Fitting a helical minibinder to a peptidase C39-like domain

The chemical problem at this site is to satisfy greasy and polar groups side by side. The target, a peptidase C39-like domain-containing protein from a Candidatus Aminicenantes bacterium, presents aliphatic and aromatic side chains among positive charges and exposed backbone. Every structure here, and every gain, loss or tie, is a computational estimate rather than a measurement.

Target sequence: MIDDFIPEDNEYYRKFYEKQKKGSCGIACVAVYFHKNIKDVLRVDFPNYKGHMSIRDLHSLLILKYGLQCKWRNNHCKKTINLPPNKSAFARIQWVGKGGKFHGYSSWHEASCNTHFILIDADRFFTNDGGWAEIRWLPEYLEPGYITSYIEVPR

Starting binder, 66 residues: MEDEFDEIKDKLQEKLQKKIRKLRELKRNATTEKDKEKYERKMRSAVANFFKKMDKLQELEDKYYQ

Backbone model:
Amino acid sequence: MIDDFIPEDNEYYRKFYEKQKKGSCGIACVAVYFHKNIKDVLRVDFPNYKGHMSIRDLHSLLILKYGLQCKWRNNHCKKTINLPPNKSAFARIQWVGKGGKFHGYSSWHEASCNTHFILIDADRFFTNDGGWAEIRWLPEYLEPGYITSYIEVPR
Amino acid sequence: MEDEFDEIKDKLQEKLQKKIRKLRELKRNATTEKDKEKYERKMRSAVANFFKKMDKLQELEDKYYQ
Repeated sequence: MIDDFIPEDNEYYRKFYEKQKKGSCGIACVAVYFHKNIKDVLRVDFPNYKGHMSIRDLHSLLILKYGLQCKWRNNHCKKTINLPPNKSAFARIQWVGKGGKFHGYSSWHEASCNTHFILIDADRFFTNDGGWAEIRWLPEYLEPGYITSYIEVPR
Repeated sequence: MEDEFDEIKDKLQEKLQKKIRKLRELKRNATTEKDKEKYERKMRSAVANFFKKMDKLQELEDKYYQ
């Protein structure tokens, strides 16, 4: 499924993010994963979108709308994940670490309220602001953030 | 140790997904809109209950790895 995604191109997904409400990164990841038009995901599959998608919203969408087999994982605020080749992951990025660490914001609370989603697929990852990139660049893309949790899904 | 928390999470997830599959089938076979809404509500309740359990488990996991 995801390997067969015909890239509309990274420009399409970038423009979607620029034109849509803050927090569209999860919608873009879902659209890429299912080979769906982002607008269809937003209007048809998630019509109650309120400008933000929590990891609970994402999980509920995957289970209730798509019936997908998922595994929930705590990544313990690491910059990498060990994902088998036959799996993909919707990864939540936050700018909070262990021991009360936080980055890029004025407080831990503010940092913890700001989340971002990416889609990880074997040796690459997708972002709504950059498209597909090789997985070796993931730690640099995250800087100074961490992957706090992820939802493992079939490829 | 990661395996122990992940095993518990996987059991919770599997139980939820089995329940959702059953409720989805009941909804699909329902003959009234009232019954379809009932099964949809039960599916959302099942997800809410899953998150209650997951919150407690993740809090424990976070303390363990502090």

The site spans a target helix bearing Arg56, His59, Ser60, Ile63 and Leu64, a loop from Gly67 to Cys70, and a strand from Lys71 to Asn74, followed by His76. The binder meets it with two helices. Each round edits the best binder so far, called the template, and is judged against it.

Consider Q17Y with E61S. Do they raise, lower or preserve binding? They are predicted to preserve it, and the template stays. In the binder's first helix, Tyr17 rests on target Leu68 and Gln69, giving up the glutamine's hydrogen bond to the Cys70 backbone. In the second, Ser61 loses the glutamate's hold on target Asn74 and His76. New hydrogen bonds from binder Glu2 and Gln13 may compensate.

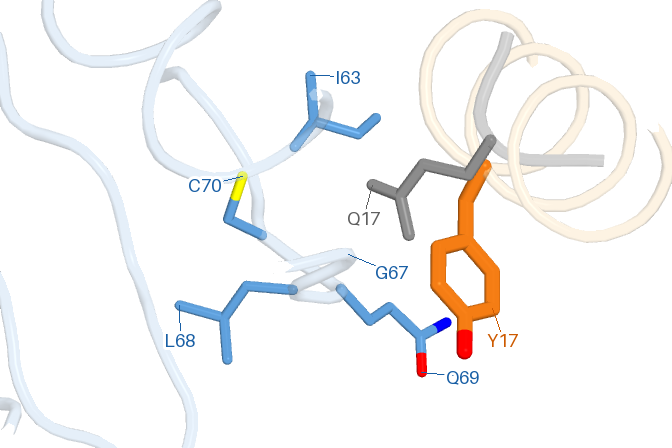
Q17Y beside Ile63, Leu68, Gln69 and Cys70, with the old side chain gray, the new one orange and target residues blue. Dashes in these pictures mark polar contacts in a single prediction; only those that persist from model to model count as bonds in the text.

If we swap in R24N and D62N, does the binder hold on any differently? Yes, it is predicted to hold better, and both edits enter the template. Binder Asn24 gives up the arginine's hydrogen bonds to the backbone of target Ile63 and Leu64, while Asn62 retains the aspartate's bond to target Asn74. These contacts do not explain the gain, and neither edit can be credited alone.

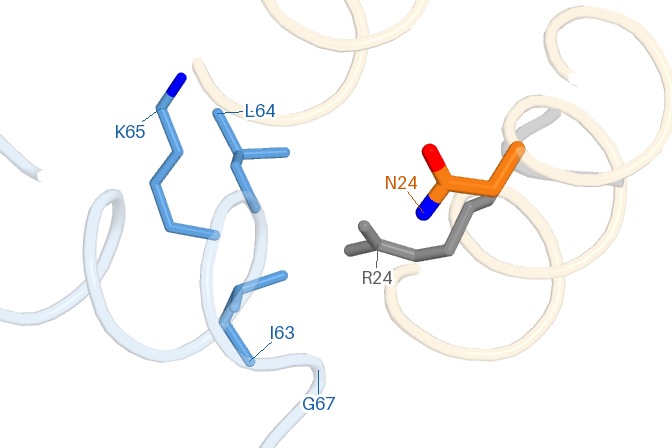
R24N near target Ile63, Leu64, Lys65 and Gly67.

E2H, I20W and F51E: keep or toss? Toss; predicted binding worsens. Binder position 2 hardly reaches the target either way. Bulky Trp20 leaves target Leu64 for Gly67 while staying on Ile63. Glu51 hydrogen-bonds to target His59 and Ser60 but abandons the phenylalanine's packing on His59 and Trp72. Lost nonpolar contact may be the cost, though the edits are not separated.

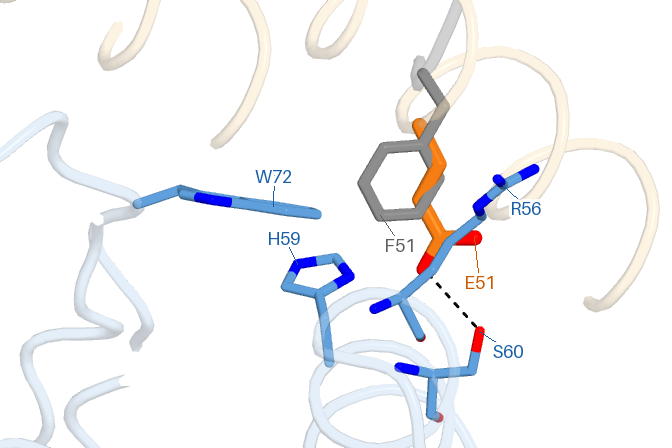
F51E among target Arg56, His59, Ser60 and Trp72.

Is the K9E, D10Q, Y65S variant going to bind worse? Yes, far worse in the prediction. Neutral Gln10 cannot form the aspartate's salt bridge to target Arg73, and binder Asp6 loses its bridge too. Glu9 only grazes target Asn74, and Ser65 drops the tyrosine's contact with target His76. Removing the acidic partners of Arg73 is a plausible cause.

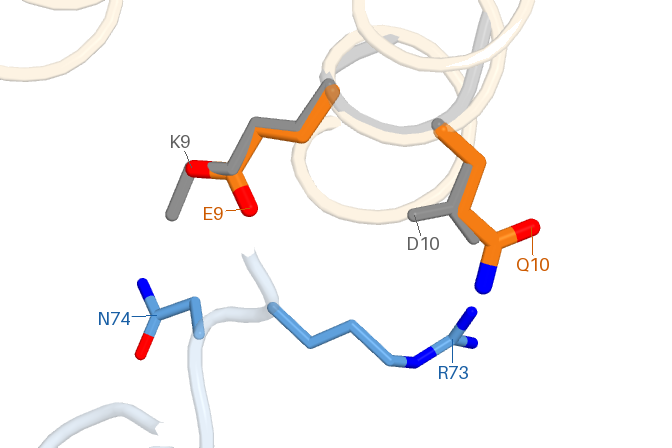
D10Q and K9E near target Arg73 and Asn74, with the old binder laid onto the new pose.

What does V47L do to target engagement? It is predicted to strengthen it, and joins the template. Valine in the binder's second helix touches target Leu64; leucine keeps that contact and also reaches Ser60. The extra carbon probably fills the space against the target helix better, without introducing a polar group that needs a partner.

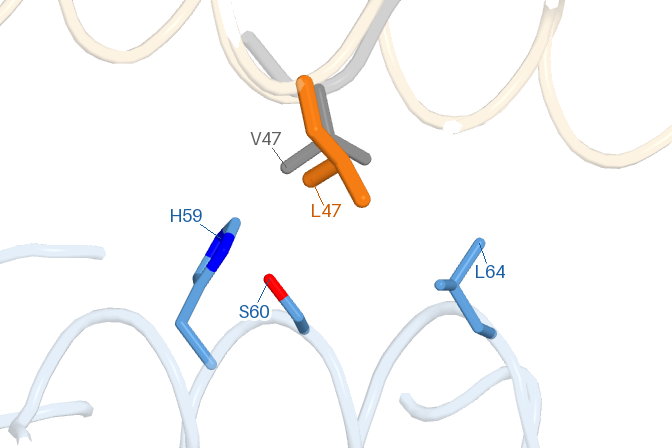
V47L facing target His59, Ser60 and Leu64.

Do Q13N, I20T and L47V together raise, lower or preserve binding? They lower predicted binding sharply, so the template stands. The pose shifts, and binder Asn13 leaves target His59 and Cys70 for Lys71 and the Trp72 backbone. Thr20 and Val47 both lose target Leu64. All three side chains are shorter, which may leave the target helix poorly covered.

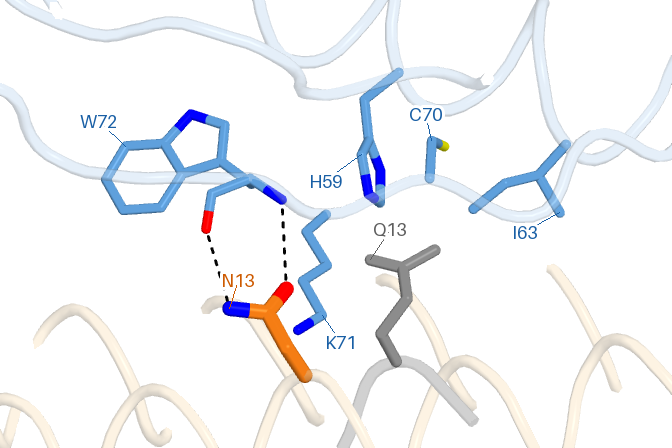
Q13N amid target His59, Cys70, Lys71 and Trp72.

With E61T swapped in, does the hold change? Yes, the modelled hold is much weaker, and the edit is dropped. Binder Glu61 packs on target Asn74 and His76 and hydrogen-bonds to the histidine; threonine merely brushes them. Binder Asn62 also loses its bond to Asn74. Short reach cannot be the whole story, since serine was tolerated alongside Q17Y; threonine's branching, awkward in a helix, may contribute.

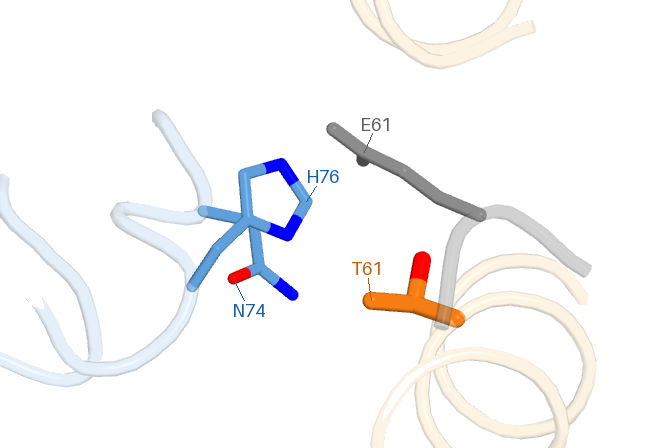
E61T beside target Asn74 and His76.

Keep or toss E2N, M54H and Y65N? Keep; predicted binding improves, and all three enter the template. Binder His54 packs on target Trp72 as methionine did, and binder Phe50 now touches that ring too. Asn2 and Asn65 only skim target His76, so the tyrosine's packing appears dispensable. An aromatic cluster around Trp72 may help, but no edit is tested alone.

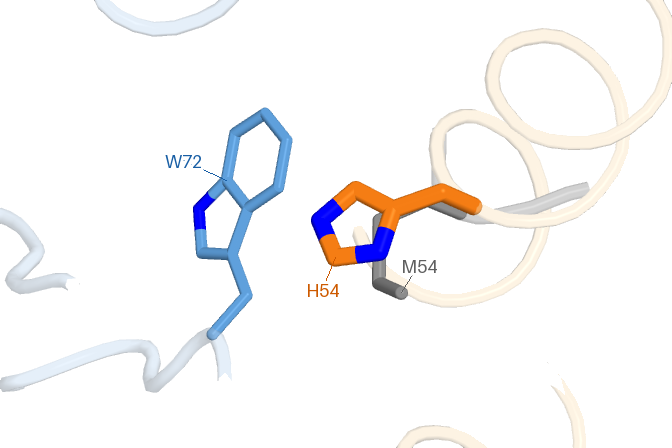
M54H against target Trp72.

Will Q13N by itself bind worse? Yes, it is predicted to, and is set aside. Binder Gln13 hydrogen-bonds to target His59 and packs on His59 and Cys70. Asparagine, one carbon shorter, turns to Lys71 and the Trp72 backbone. Binder Asp6 also loses its salt bridge to target Arg73, suggesting that the glutamine helps position the first helix.

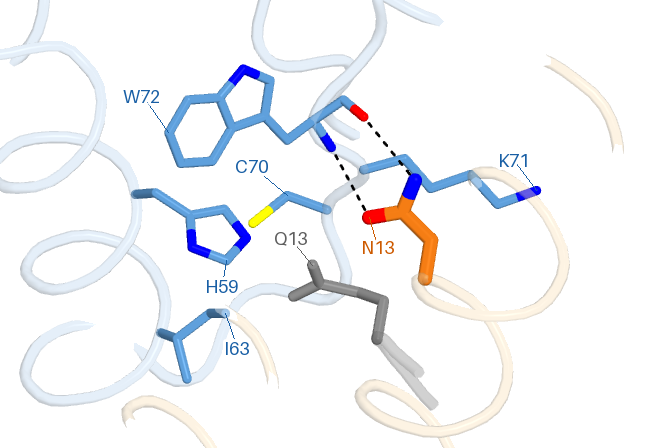
Q13N with target His59, Cys70, Lys71 and Trp72.

What should we expect from E61T on the updated template? Much weaker predicted engagement again, so glutamate stays. Binder Thr61 packs on target Asn74 but loses both the packing and the hydrogen bond at His76, which points to that histidine contact as part of the cost.

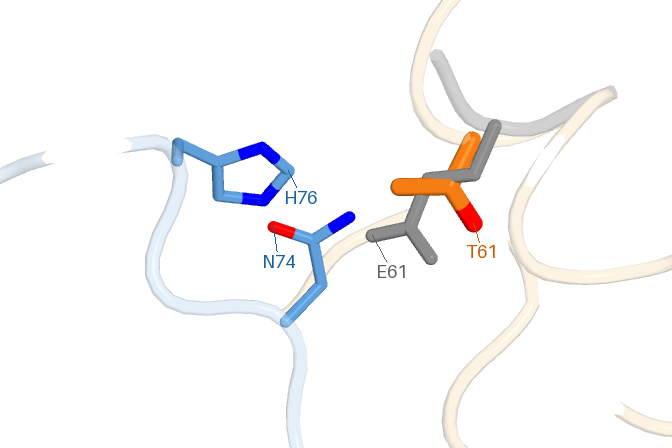
E61T near target Asn74 and His76.

Consider Q13N with E37A. Does binding rise, fall or hold steady? It is predicted to fall, and neither edit is kept. Binder position 37 has no stable target contact as glutamate or alanine. Asn13 again trades target His59 for Lys71 and Trp72, so the outcome probably reflects Q13N.

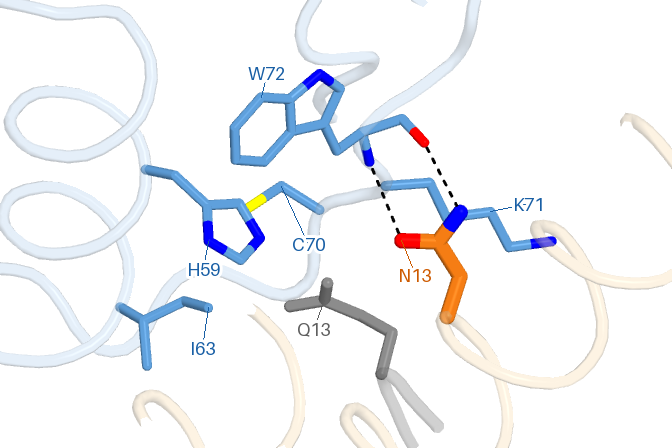
Q13N near target His59, Lys71 and Trp72.

If we swap in Q17I, L47V and E61T, does the binder hold differently? Yes, it is predicted to hold far worse, leaving the template unchanged. The edits replace side chains that meet the target's loop, Leu64 and His76, respectively. The resulting placement is too uncertain for new contacts to be read.

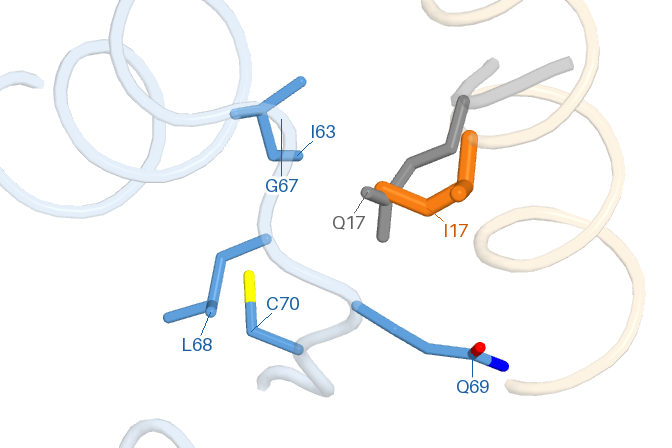
Q17I with target Ile63, Leu68, Gln69 and Cys70.

E40Q and F51D: keep or toss? Toss; predicted binding worsens greatly. Binder Gln40 gains a hydrogen bond to the backbone of target Leu64. Asp51 forms a salt bridge with target Arg56 but surrenders the phenylalanine's packing on Trp72, and binder Asp6 loses its bridge to target Arg73. In this combination, the new polar contacts apparently fail to repay the losses.

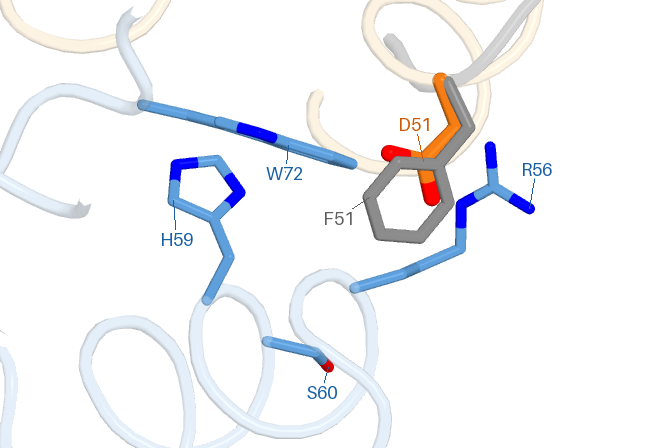
F51D among target Arg56, His59, Ser60 and Trp72.

Is the Q58L, L60A, E61T variant going to bind worse? Yes, far worse by prediction, and it is discarded. Binder position 58 remains at the fringe near target Asn74, and position 60 makes no lasting contact. Thr61 scarcely meets target Asn74 and His76, and binder Asn62 loses its hydrogen bond. E61T alone could account for a drop this large.

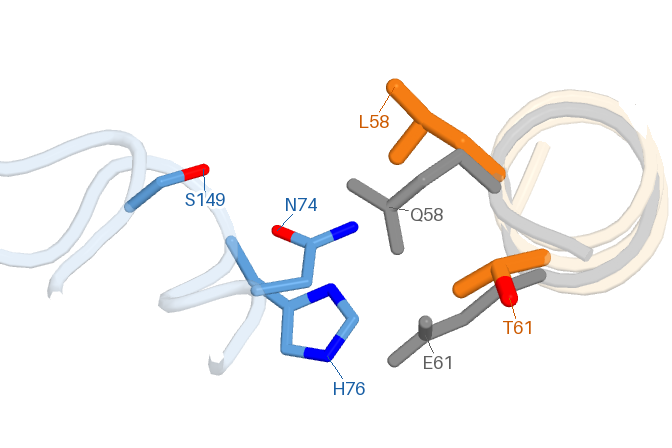
E61T and Q58L near target Asn74, His76 and Ser149.

How does I20T affect engagement? It is predicted to weaken it, so isoleucine stays. Binder Ile20 packs on target Leu64, whereas the smaller, more polar threonine touches Ile63 instead. The salt bridge from binder Asp6 to target Arg73 also disappears. Tryptophan lost Leu64 too, so fit probably matters as well as greasiness.

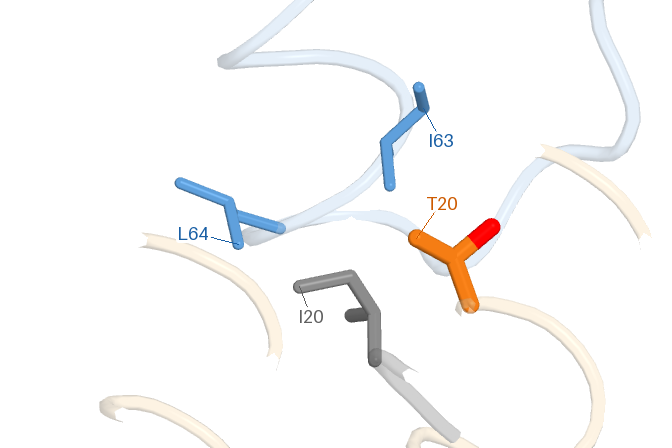
I20T beside target Ile63 and Leu64.

Do Q13N and Q17I raise, lower or preserve binding? They lower it in the model and are not retained. This time binder Asn13 keeps the hydrogen bond to target His59 and adds one to the Cys70 backbone, though the glutamine's packing is gone. Ile17 still rests on target Ile63 and Gln69, but its hydrocarbon side chain cannot hydrogen-bond to the loop.

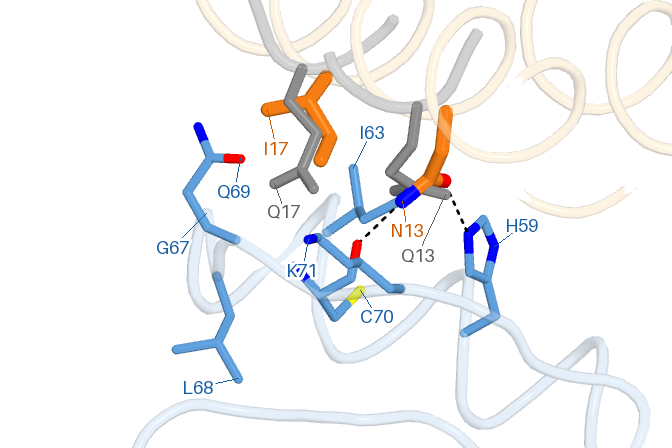
Q17I and Q13N near target His59, Ile63, Gln69 and Cys70.

With Q13N, E40Q and F51D swapped in, is the hold any different? Not really; it is predicted to be about the same, and the template stays. Binder Asn13 moves to target Lys71 and Trp72, Gln40 bonds to the Leu64 backbone, and Asp51 pairs with Arg56. Binder Glu14 gains a salt bridge to target Lys71 as Asp6 loses Arg73. Edits that hurt separately thus tie together, for reasons the contacts leave unclear.

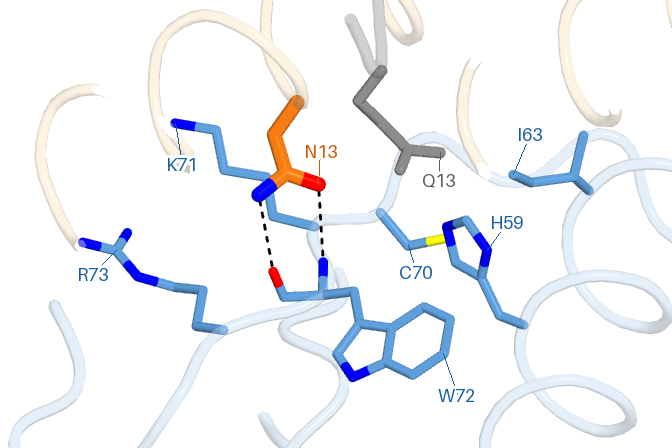
Q13N among target His59, Lys71, Trp72 and Arg73.

A30S: keep or toss? Either would do, as predicted binding is essentially unaffected, and the template keeps alanine. This position lies in the binder's connecting loop, where neither the methyl nor the added hydroxyl has a steady target partner.

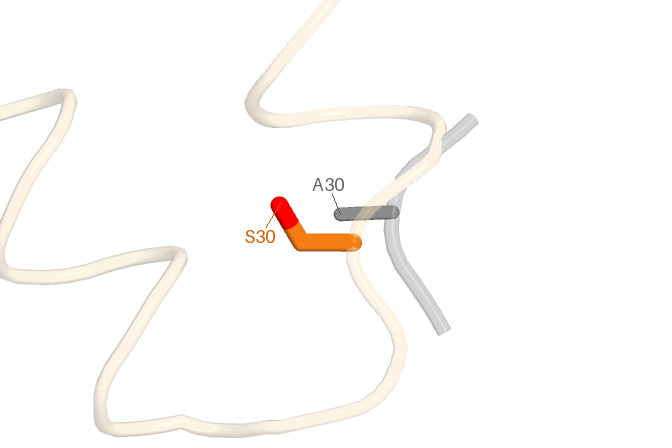
A30S, with no target residue close enough to be drawn.

Will Q17I alone bind worse? Yes, predicted binding declines, and glutamine stays. Binder Ile17 preserves the packing on target Ile63 and Gln69 but loses the hydrogen bonds to the Leu68 and Cys70 backbone. Leaving those groups unpaired probably costs something, although tyrosine, with different packing, was tolerated alongside E61S.

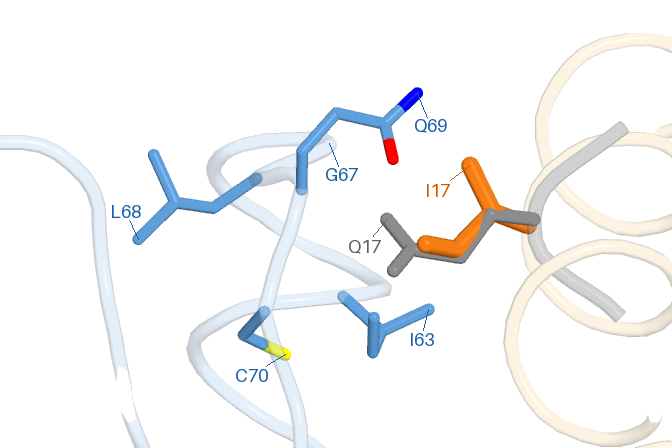
Q17I facing target Ile63, Leu68, Gln69 and Cys70.

The best design carries E2N, R24N, V47L, M54H, D62N and Y65N. It is predicted to bind far better than the starting binder, with a confidently modelled interface.

Final binder: MNDEFDEIKDKLQEKLQKKIRKLNELKRNATTEKDKEKYERKMRSALANFFKKHDKLQELENKYNQ

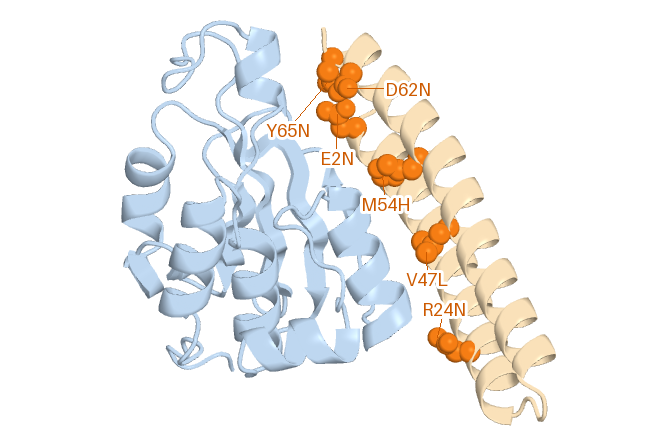
The final complex, with the target pale blue, the binder pale orange and side chains that differ from the start as orange spheres.

For this target, the predictions favor aliphatic side chains against Leu64, supplied by binder Ile20, Met43 and Leu47. They favor rings around target Trp72, supplied by binder Phe50, Phe51 and His54, though Phe51 can be replaced in one combination. Long amides suit binder positions 13 and 17, reaching target His59 and the loop backbone. The favored design sets acidic Asp6 and Asp10 against target Arg73 and Asp55 against target Arg56, while binder Glu61 and Asn62 hydrogen-bond to target His76 and Asn74.

The predictions argue against threonine at binder position 61 above all, and against threonine at 20, asparagine at 13 or isoleucine at 17 as lone edits. Acids at 51 and loss of the charge at 10 are risky, though tested only with other edits. An added hydrogen bond or salt bridge does not guarantee better predicted binding, and combinations need to be judged as a whole.